How can a small protein grip a surface where greasy side chains lie beside charges and exposed backbone? Covering the former is favorable, but burying the latter costs water contacts that must be repaid. This is the problem posed by small ribosomal subunit protein uS8 from Pyrobaculum neutrophilum.

Target: MVMLDLLSNALIQIKNAEAMGKRQVAIWPVNKLIYYTLRVLQRHGYVGEVEYIDDGRGGKYVVQLLGKINDIGPIKPRYPVKYREIVQWEQKFLPARQIGILVISTNQGVMSHVEAKEKKIGGVLLAYVY

Starting minibinder: MKELKKVIRKFMAKVYKKGFPKTPKEMKRRLKKFEKEVEKEAGDTKEGQELIRVIRELIKNPSLKLFPDALLEINADFNQ

Computed backbone of the complex, before any changes:
């Protein structure tokens, strides 16, 4: 079990690479939480393909960058939120209604705040992206 | 595997309702309860035994600072 906040590190790597105009970024070190977060970003069009590379040292993800991210970052401290509270957090981290997403770890998986609201479930806020 | 996910989801729901533990004693108490439920419902499975091992390490070296991230990793590793 990894006790470091690898997700926050991965989001910073993506932010820096996008700001530099790179077409891809290699994310290392990795874990399943990072993978599922990247899948949410991909599902919402913020990143392209995510390729796992087994380098014999725990692996890495190569993520295609689409130039669609204006800002991305971790949400710290980790906030357990009820689904009815999601709108308050949306207003805090996102620039406008219906612009951007919050990434949330729920007991049904890692998903966007839009998906969590549809399912009427809460969770722990992980990240914002717009 | 369905039984393990139910136990994890129940524990996660308690965290969402009550918040994160605020003292190492509270953290240990909640984790010991979680361990017992995993043992009871999934202790005869490989995934259950692995989660028990993870929980025991958290009890042995409790860190309030790391508890939220540990919970997120447990959820990603065992409930998804």
């Amino acid at each position: 079990m990894v006790m470091l906040d690898l997700l926050s590190n991965a989001l910073i790597q993506i932010k820096n690479a996008e700001a530099m105009g790179k077409r891809q970024v290699a994310i290392w070190p990795v874990n399943k939480l990072i993978y599922y977060t990247l899948r949410v970003l991909q599902r919402h069009g913020y990143v392209g393909e995510v390729e796992y590379i087994d380098d014999g040292r725990g692996g890495k993800y190569v993520v295609q960058l689409l130039g669609k991210i204006n800002d991305i970052g971790p949400i710290k401290p980790r906030y357990p939120v009820k689904y009815r509270e999601i709108v308050q957090w949306e207003q805090k981290f996102l620039p406008a209604r219906q612009i951007g997403i919050l990434v949330i770890s729920t007991n049904q998986g890692v998903m966007s705040h839009v998906e969590a609201k549809e399912k009427k479930i809460g969770g722990v806020l992980l990240a914002y992206v717009y | 595997m369905k039984e393990l996910k139910k136990v994890i989801r129940k524990f996660m729901a308690k965290v969402y309702k009550k918040g994160f533990p605020k003292t190492p004693k509270e953290m240990k108490r909640r984790l010991k309860k979680f361990e017992k439920e995993v043992e009871k419902e999934a202790g005869d499975t490989k995934e259950g035994q692995e989660l028990i091992r993870v929980i025991r390490e958290l009890i042995k070296n409790p860190s309030l600072k790391l508890f939220p991230d540990a919970l997120l990793e447990i959820n990603a590793d065992f409930n998804q």

All structures and binding changes here are computed, not measured. Edits always refer to the binder and are made on the running best.

## Trial 1

Binder Leu58 touches target Met1, while binder Ala76 sits against target Lys32, Leu33 and Tyr36. What do L58Q and A76V do?

Result: Computed binding goes down, and the binder cannot be placed reliably. Glutamine may weaken a nonpolar contact, or valine may crowd the target helix.

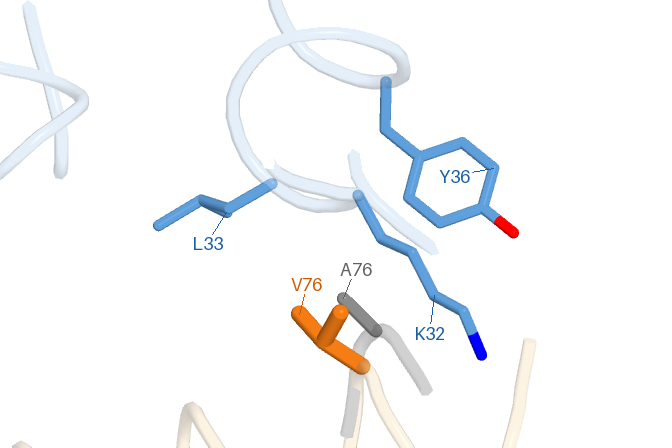
A76V near target Lys32, Leu33 and Tyr36, with the old side chain gray, the new orange and the target blue. Here and below, any dashes link polar atoms that lie close in one sampled model; only those that persist from model to model count as bonds in the text.

## Trial 2

Binder Met12, Leu66 and Glu73 meet target Asn107, Met3 and Val2, respectively; binder Ala13 has no steady partner. What about M12I, A13G, L66E and E73Q?

Result: Predicted affinity increases, and all four enter the running best. Ile12 keeps the contact with target Asn107, which Gly13 grazes; Glu66 leaves target Met3, and Gln73 brushes target Asn31 and Leu33. These contacts offer no clear explanation.

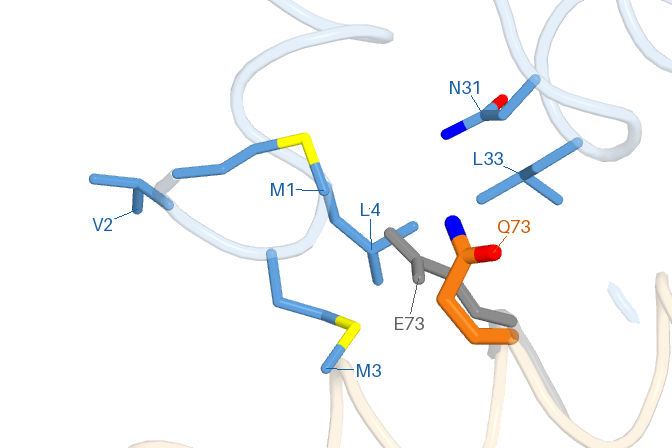
E73Q with target Val2, Asn31 and Leu33.

## Trial 3

In binder helix 1, Ile12 touches target Asn107, and Tyr16 covers target Thr106, Gly123 and Val124. How do I12V and Y16K fare?

Result: Predicted affinity is far lower, with no dependable pose. A flat ring suits the exposed backbone around a glycine, and flexible, charged lysine probably cannot replace it. The shorter valine may also contribute.

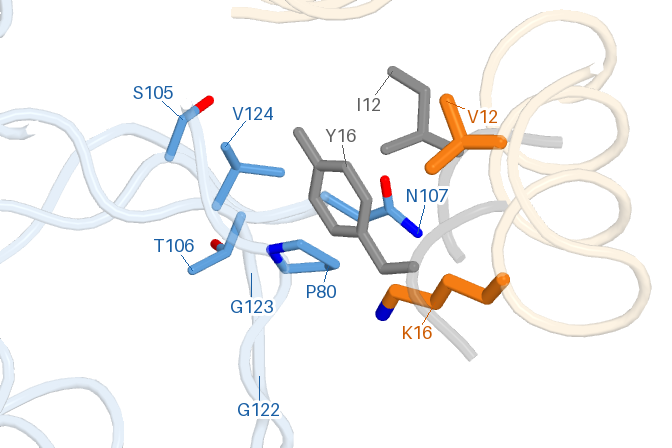
Y16K and I12V with target Asn107, Gly123 and Val124.

## Trial 4

Binder Arg9 hydrogen-bonds through its backbone to target Asn107, and binder Asn75 bonds to target Ser105 and Thr106. Binder Ala76 meets target Lys32 and Leu33; binder Gln80 meets target Tyr36 and Gly109. What follows R9K, N75M, A76L and Q80E?

Result: Computed binding goes down sharply, leaving the pose uncertain. Methionine cannot reproduce asparagine's hydrogen bonds and leucine may be too bulky, but neither effect is isolated.

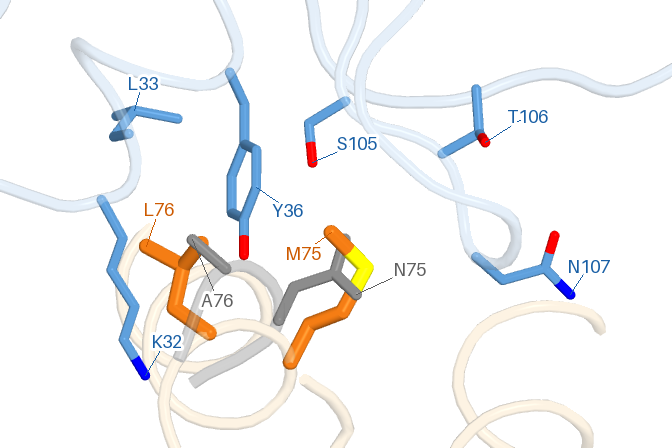
A76L and N75M with target Leu33, Ser105 and Thr106.

## Trial 5

In binder helix 4, Asn75 bonds to target Ser105 and Thr106, while Asp77 grazes target Lys32. What do N75F and D77N bring?

Result: Predicted affinity decreases. The binder shifts, setting Phe75 against target Tyr36 and Asn77 near target Met3 and Leu4. The lost hydrogen bonds may have held the helix in register.

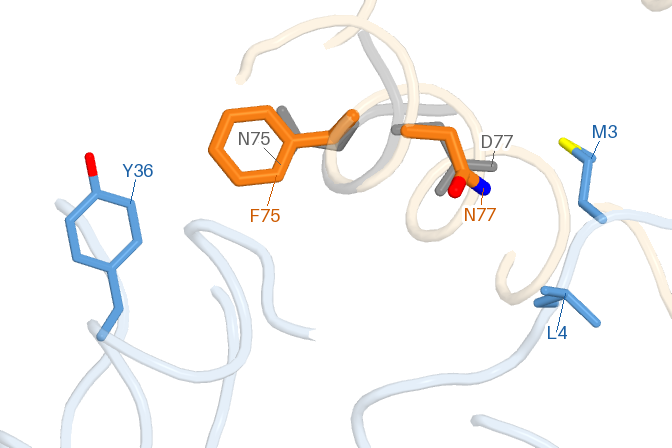
N75F and D77N near target Met3, Leu4 and Tyr36, with the old binder overlaid on the new pose.

## Trial 6

Binder Arg9 bonds to target Asn107, and Phe20, in a binder loop, rests on target Pro80 and Val124. Do R9K and F20L matter?

Result: The pair is predicted to be deleterious. Lys9 keeps the backbone bond, but Leu20 has no lasting contact, suggesting that the ring's reach is missed.

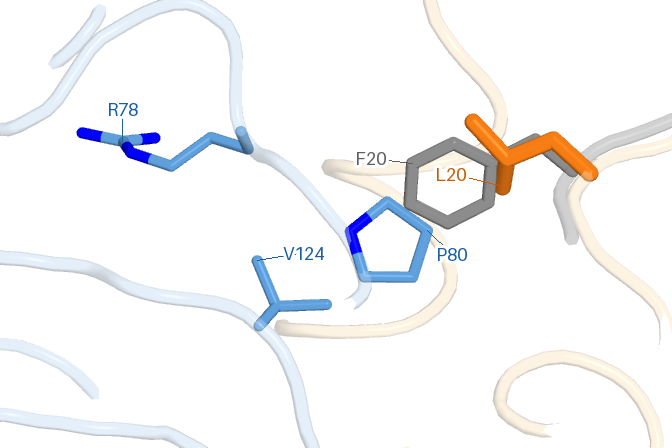
F20L with target Arg78, Pro80 and Val124.

## Trial 7

Binder Lys17 skims target Lys82, and binder Leu72 nestles among target Arg78, Val124 and Leu126. What happens with K17M and L72V?

Result: The edits are predicted to be neutral and are not kept. Met17 makes no steady contact, while Val72 adds target Leu33 and Ser105. This largely nonpolar patch apparently tolerates a smaller branched side chain.

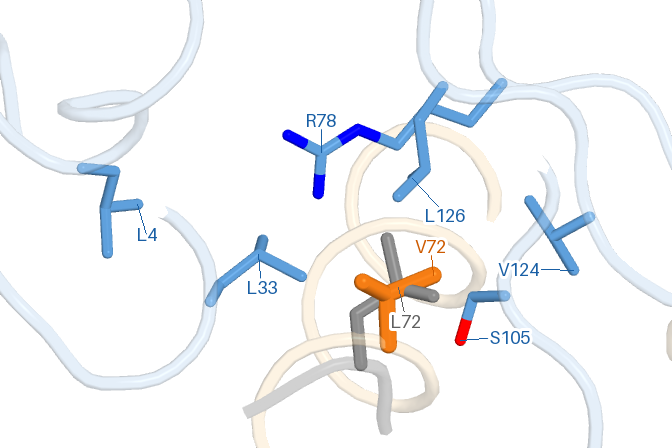
L72V with target Leu33, Val124 and Leu126.

## Trial 8

Binder Arg9 bonds to target Asn107, and binder Asp69 forms a salt bridge with target Arg78. Where do R9Y and D69I lead?

Result: Computed binding goes down. Tyr9 adds packing against target Asn107 and Gln108, and Ile69 reaches target Met3, but these contacts probably cannot repay the lost charge pair.

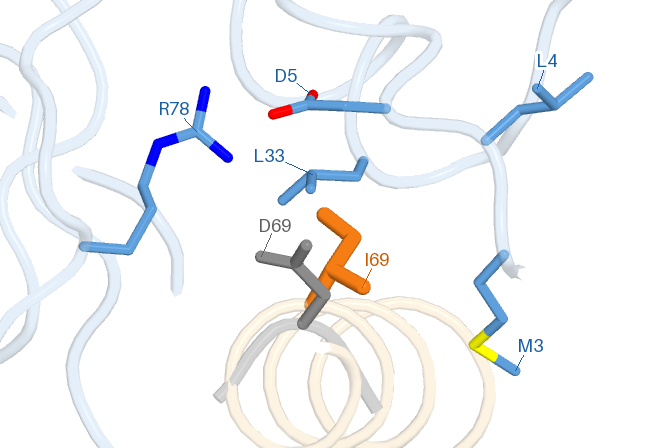
D69I with target Met3, Asp5 and Arg78.

## Trial 9

Binder Arg9 and Ile12 contact target Asn107, binder Lys17 grazes target Lys82, and binder Leu72 meets target Arg78, Val124 and Leu126. What of R9H, I12T, K17V and L72F?

Result: The set is predicted to destabilize the complex greatly, and no trustworthy pose emerges. Phenylalanine may overfill the space at binder position 72, though the other edits could share the blame.

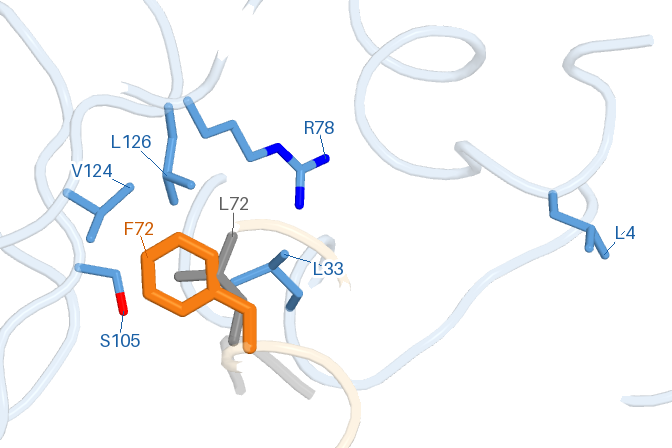
L72F with target Arg78, Val124 and Leu126.

## Trial 10

Binder Leu72 occupies that same patch, and binder Asp77 lightly touches target Lys32. How do L72H and D77Y compare?

Result: Predicted affinity decreases steeply, and the new contacts are uncertain. Burying polar histidine among nonpolar groups is a plausible cost; tyrosine's part is unknown.

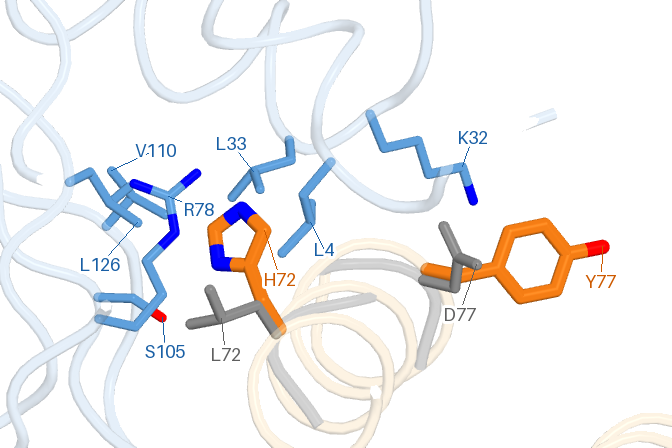
L72H and D77Y, overlaid on the earlier pose, with target Lys32, Leu33 and Leu126.

## Trial 11

Binder Phe20 covers target Pro80 and Val124; binder Leu72 touches target Arg78, Val124 and Leu126. What comes of F20V and L72M?

Result: Computed binding goes far down, without a reliable pose. Both replacements are hydrophobic, so shape probably matters too: valine is much shorter than phenylalanine, and methionine lacks leucine's branch.

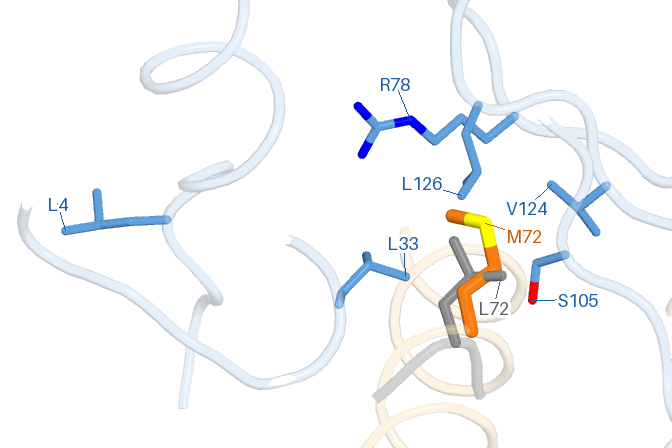
L72M with target Leu33, Arg78 and Leu126.

## Trial 12

Binder Arg9 bonds to target Asn107, and binder Gln73 brushes target Asn31 and Leu33. What effect do R9K and Q73E have?

Result: Predicted affinity is essentially unchanged, so the running best stays. Lys9 just reaches target Asn107, and Glu73 target Asn31. Both positions seem to accept similarly shaped substitutes, which points toward F20L as the cost in trial 6.

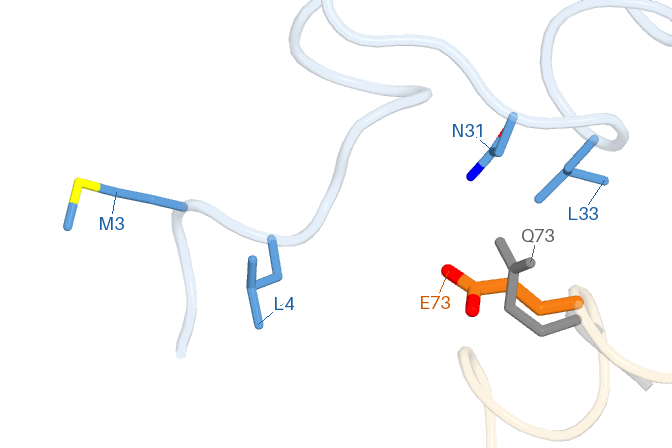
Q73E with target Asn31 and Leu33.

## Trial 13

Binder Lys18 in helix 1 and Met27 in helix 2 have no steady target partners. What do K18E and M27I do?

Result: Computed binding goes up, and both edits are carried forward. Neither new residue engages the target, so contacts do not explain the gain. Altered overall charge or internal packing might.

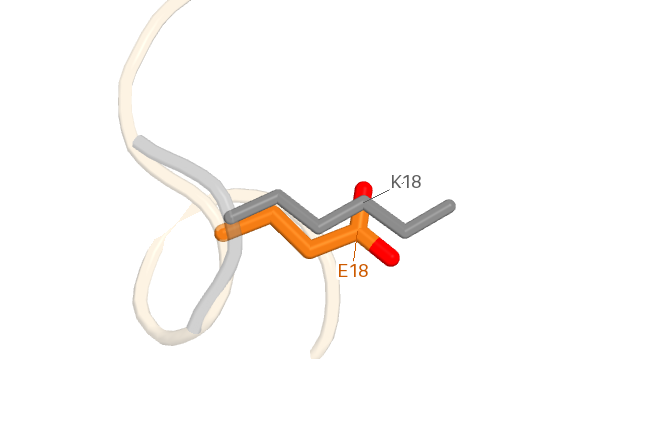
K18E, with no target residue near enough to draw.

## Trial 14

Binder Ile12 lies against target Asn107, and binder Phe20 against target Pro80. How do I12V and F20L fare?

Result: Predicted affinity is much lower. Yet Val12 still meets target Asn107, and Leu20 touches target Tyr79 and Pro80. Smaller side chains may fit less snugly, but the contacts hardly explain so large a loss.

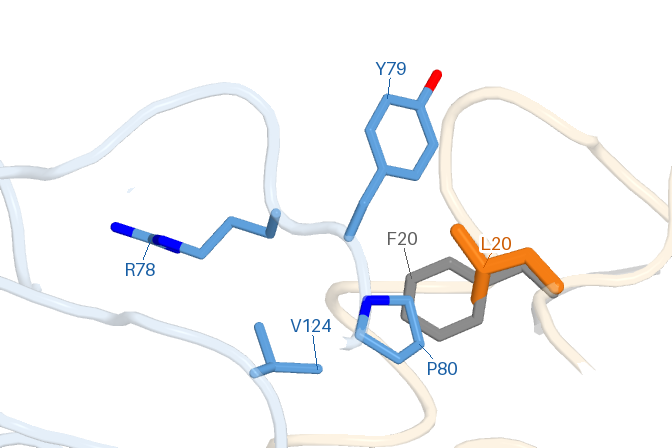
F20L with target Tyr79 and Pro80.

## Trial 15

Binder Tyr16 now bonds to target Ser105 while covering target Thr106, Gly123 and Val124. Binder Ile12 and Phe20 touch target Asn107 and Pro80, respectively, and binder Gln80 meets target Tyr36, Gly109 and Val110. What about I12M, Y16L, F20Y and Q80E?

Result: The combination is predicted to be deleterious. Met12 only grazes its partner, Glu80 keeps its contacts, and Tyr20 adds a bond to the backbone of target Arg78. Leu16 touches target Pro80 and Gly123 but lacks tyrosine's hydroxyl and broad face, a possible cause.

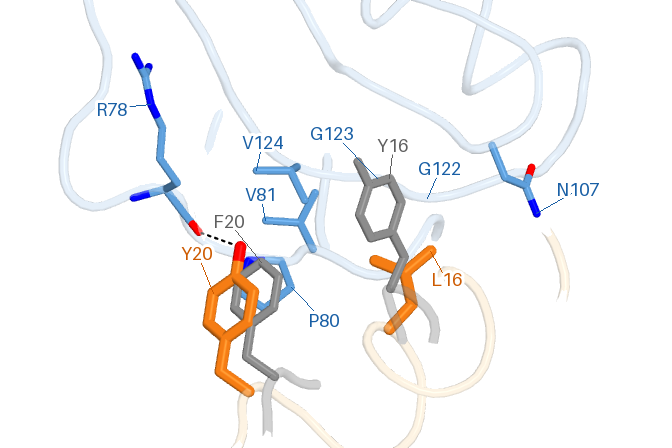
Y16L and F20Y with target Arg78, Pro80 and Gly123.

## Trial 16

Binder Gly19 and Phe20 border target Pro80, binder Asp69 pairs with target Arg78 near target Asp5, and binder Gln80 bonds to the backbone of target Val110. What follows G19M, F20D, D69R and Q80N?

Result: Predicted affinity decreases greatly, and placement is uncertain. Arg69 may repel target Arg78, while Asp20 puts a charge where a ring covered nonpolar surface.

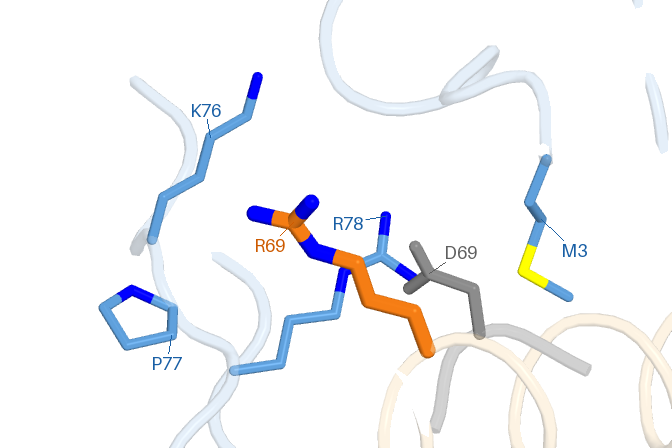
D69R with target Lys76 and Arg78.

## Trial 17

Binder Asp69 pairs with target Arg78, and binder Ala76 abuts target Lys32 and Leu33. What do D69W and A76Q bring?

Result: They are predicted to destabilize the complex severely, with no credible pose. Tryptophan cannot form the salt bridge, and glutamine may not fit alanine's space.

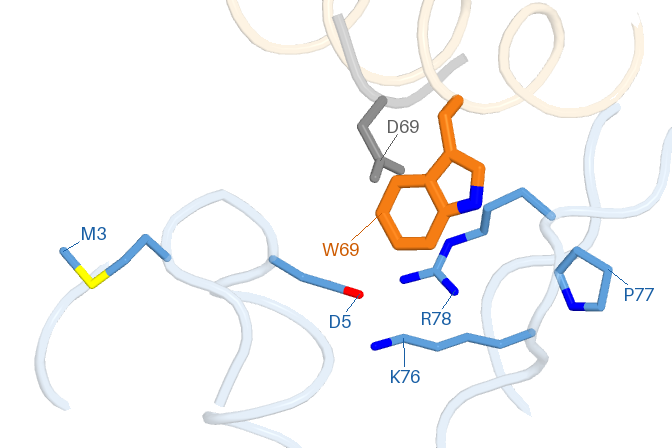
D69W with target Asp5, Lys76 and Arg78.

## Trial 18

Binder Arg30 in helix 2 has no steady partner; binder Leu72 meets target Arg78, Val124 and Leu126. What happens with R30Y and L72I?

Result: Predicted affinity is higher, and both edits are kept. Tyr30 stays off the interface, while Ile72 adds target Leu33 and Ser105. Binder Asp69 gains a salt bridge to target Lys76, and binder Gln73 a hydrogen bond to target Asn31. Valine reached the same neighbors without a gain, so isoleucine's extra carbon may fill the space better, although Tyr30 could also contribute.

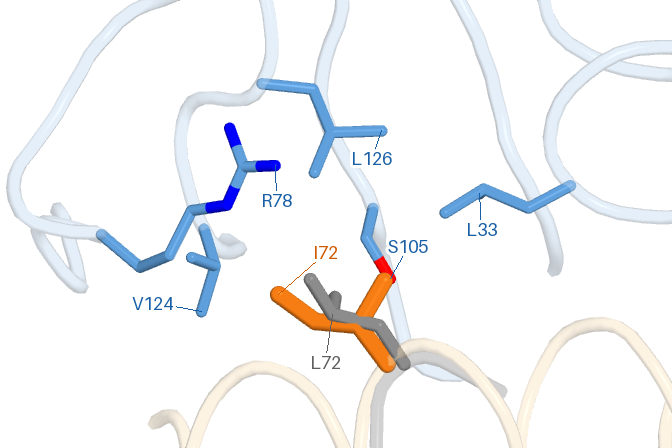
L72I with target Leu33, Arg78, Ser105, Val124 and Leu126.

## What this target wants

The overall best carries M12I, A13G, K18E, M27I, R30Y, L66E, L72I and E73Q. Its predicted affinity is far higher than the starting design's, and its interface is modelled confidently.

Final design: MKELKKVIRKFIGKVYKEGFPKTPKEIKRYLKKFEKEVEKEAGDTKEGQELIRVIRELIKNPSLKEFPDALIQINADFNQ

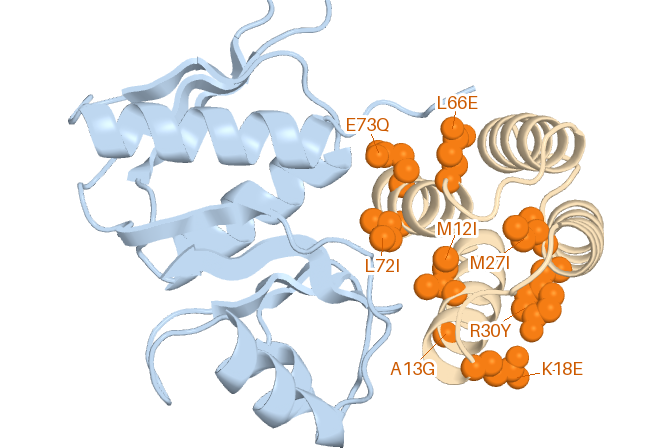
The final complex, with the target pale blue, the binder pale orange and changed side chains as orange spheres.

The predictions favor closely fitted nonpolar groups flanked by polar anchors, though every preference is inferred from combined edits. On binder helix 4, they favor a branched aliphatic residue at 72 against target Leu33, Val124 and Leu126, and a small alanine at 76. Beside these, binder Asp69 pairs with target Lys76 and Arg78, and binder Asn75 hydrogen-bonds to target Ser105 and Thr106.

Along binder helix 1 and the following loop, they favor isoleucine at 12 against target Asn107, tyrosine at 16 over target Ser105 and Gly123, and phenylalanine at 20 on target Pro80. The binder's terminal Asn79 and Gln80 add hydrogen bonds to the target backbone.

The predictions argue against removing the binder's rings at 16 and 20, shrinking 12, enlarging 76, placing a ring at 72, or trading the polar partners at 69 and 75 for hydrophobic bulk.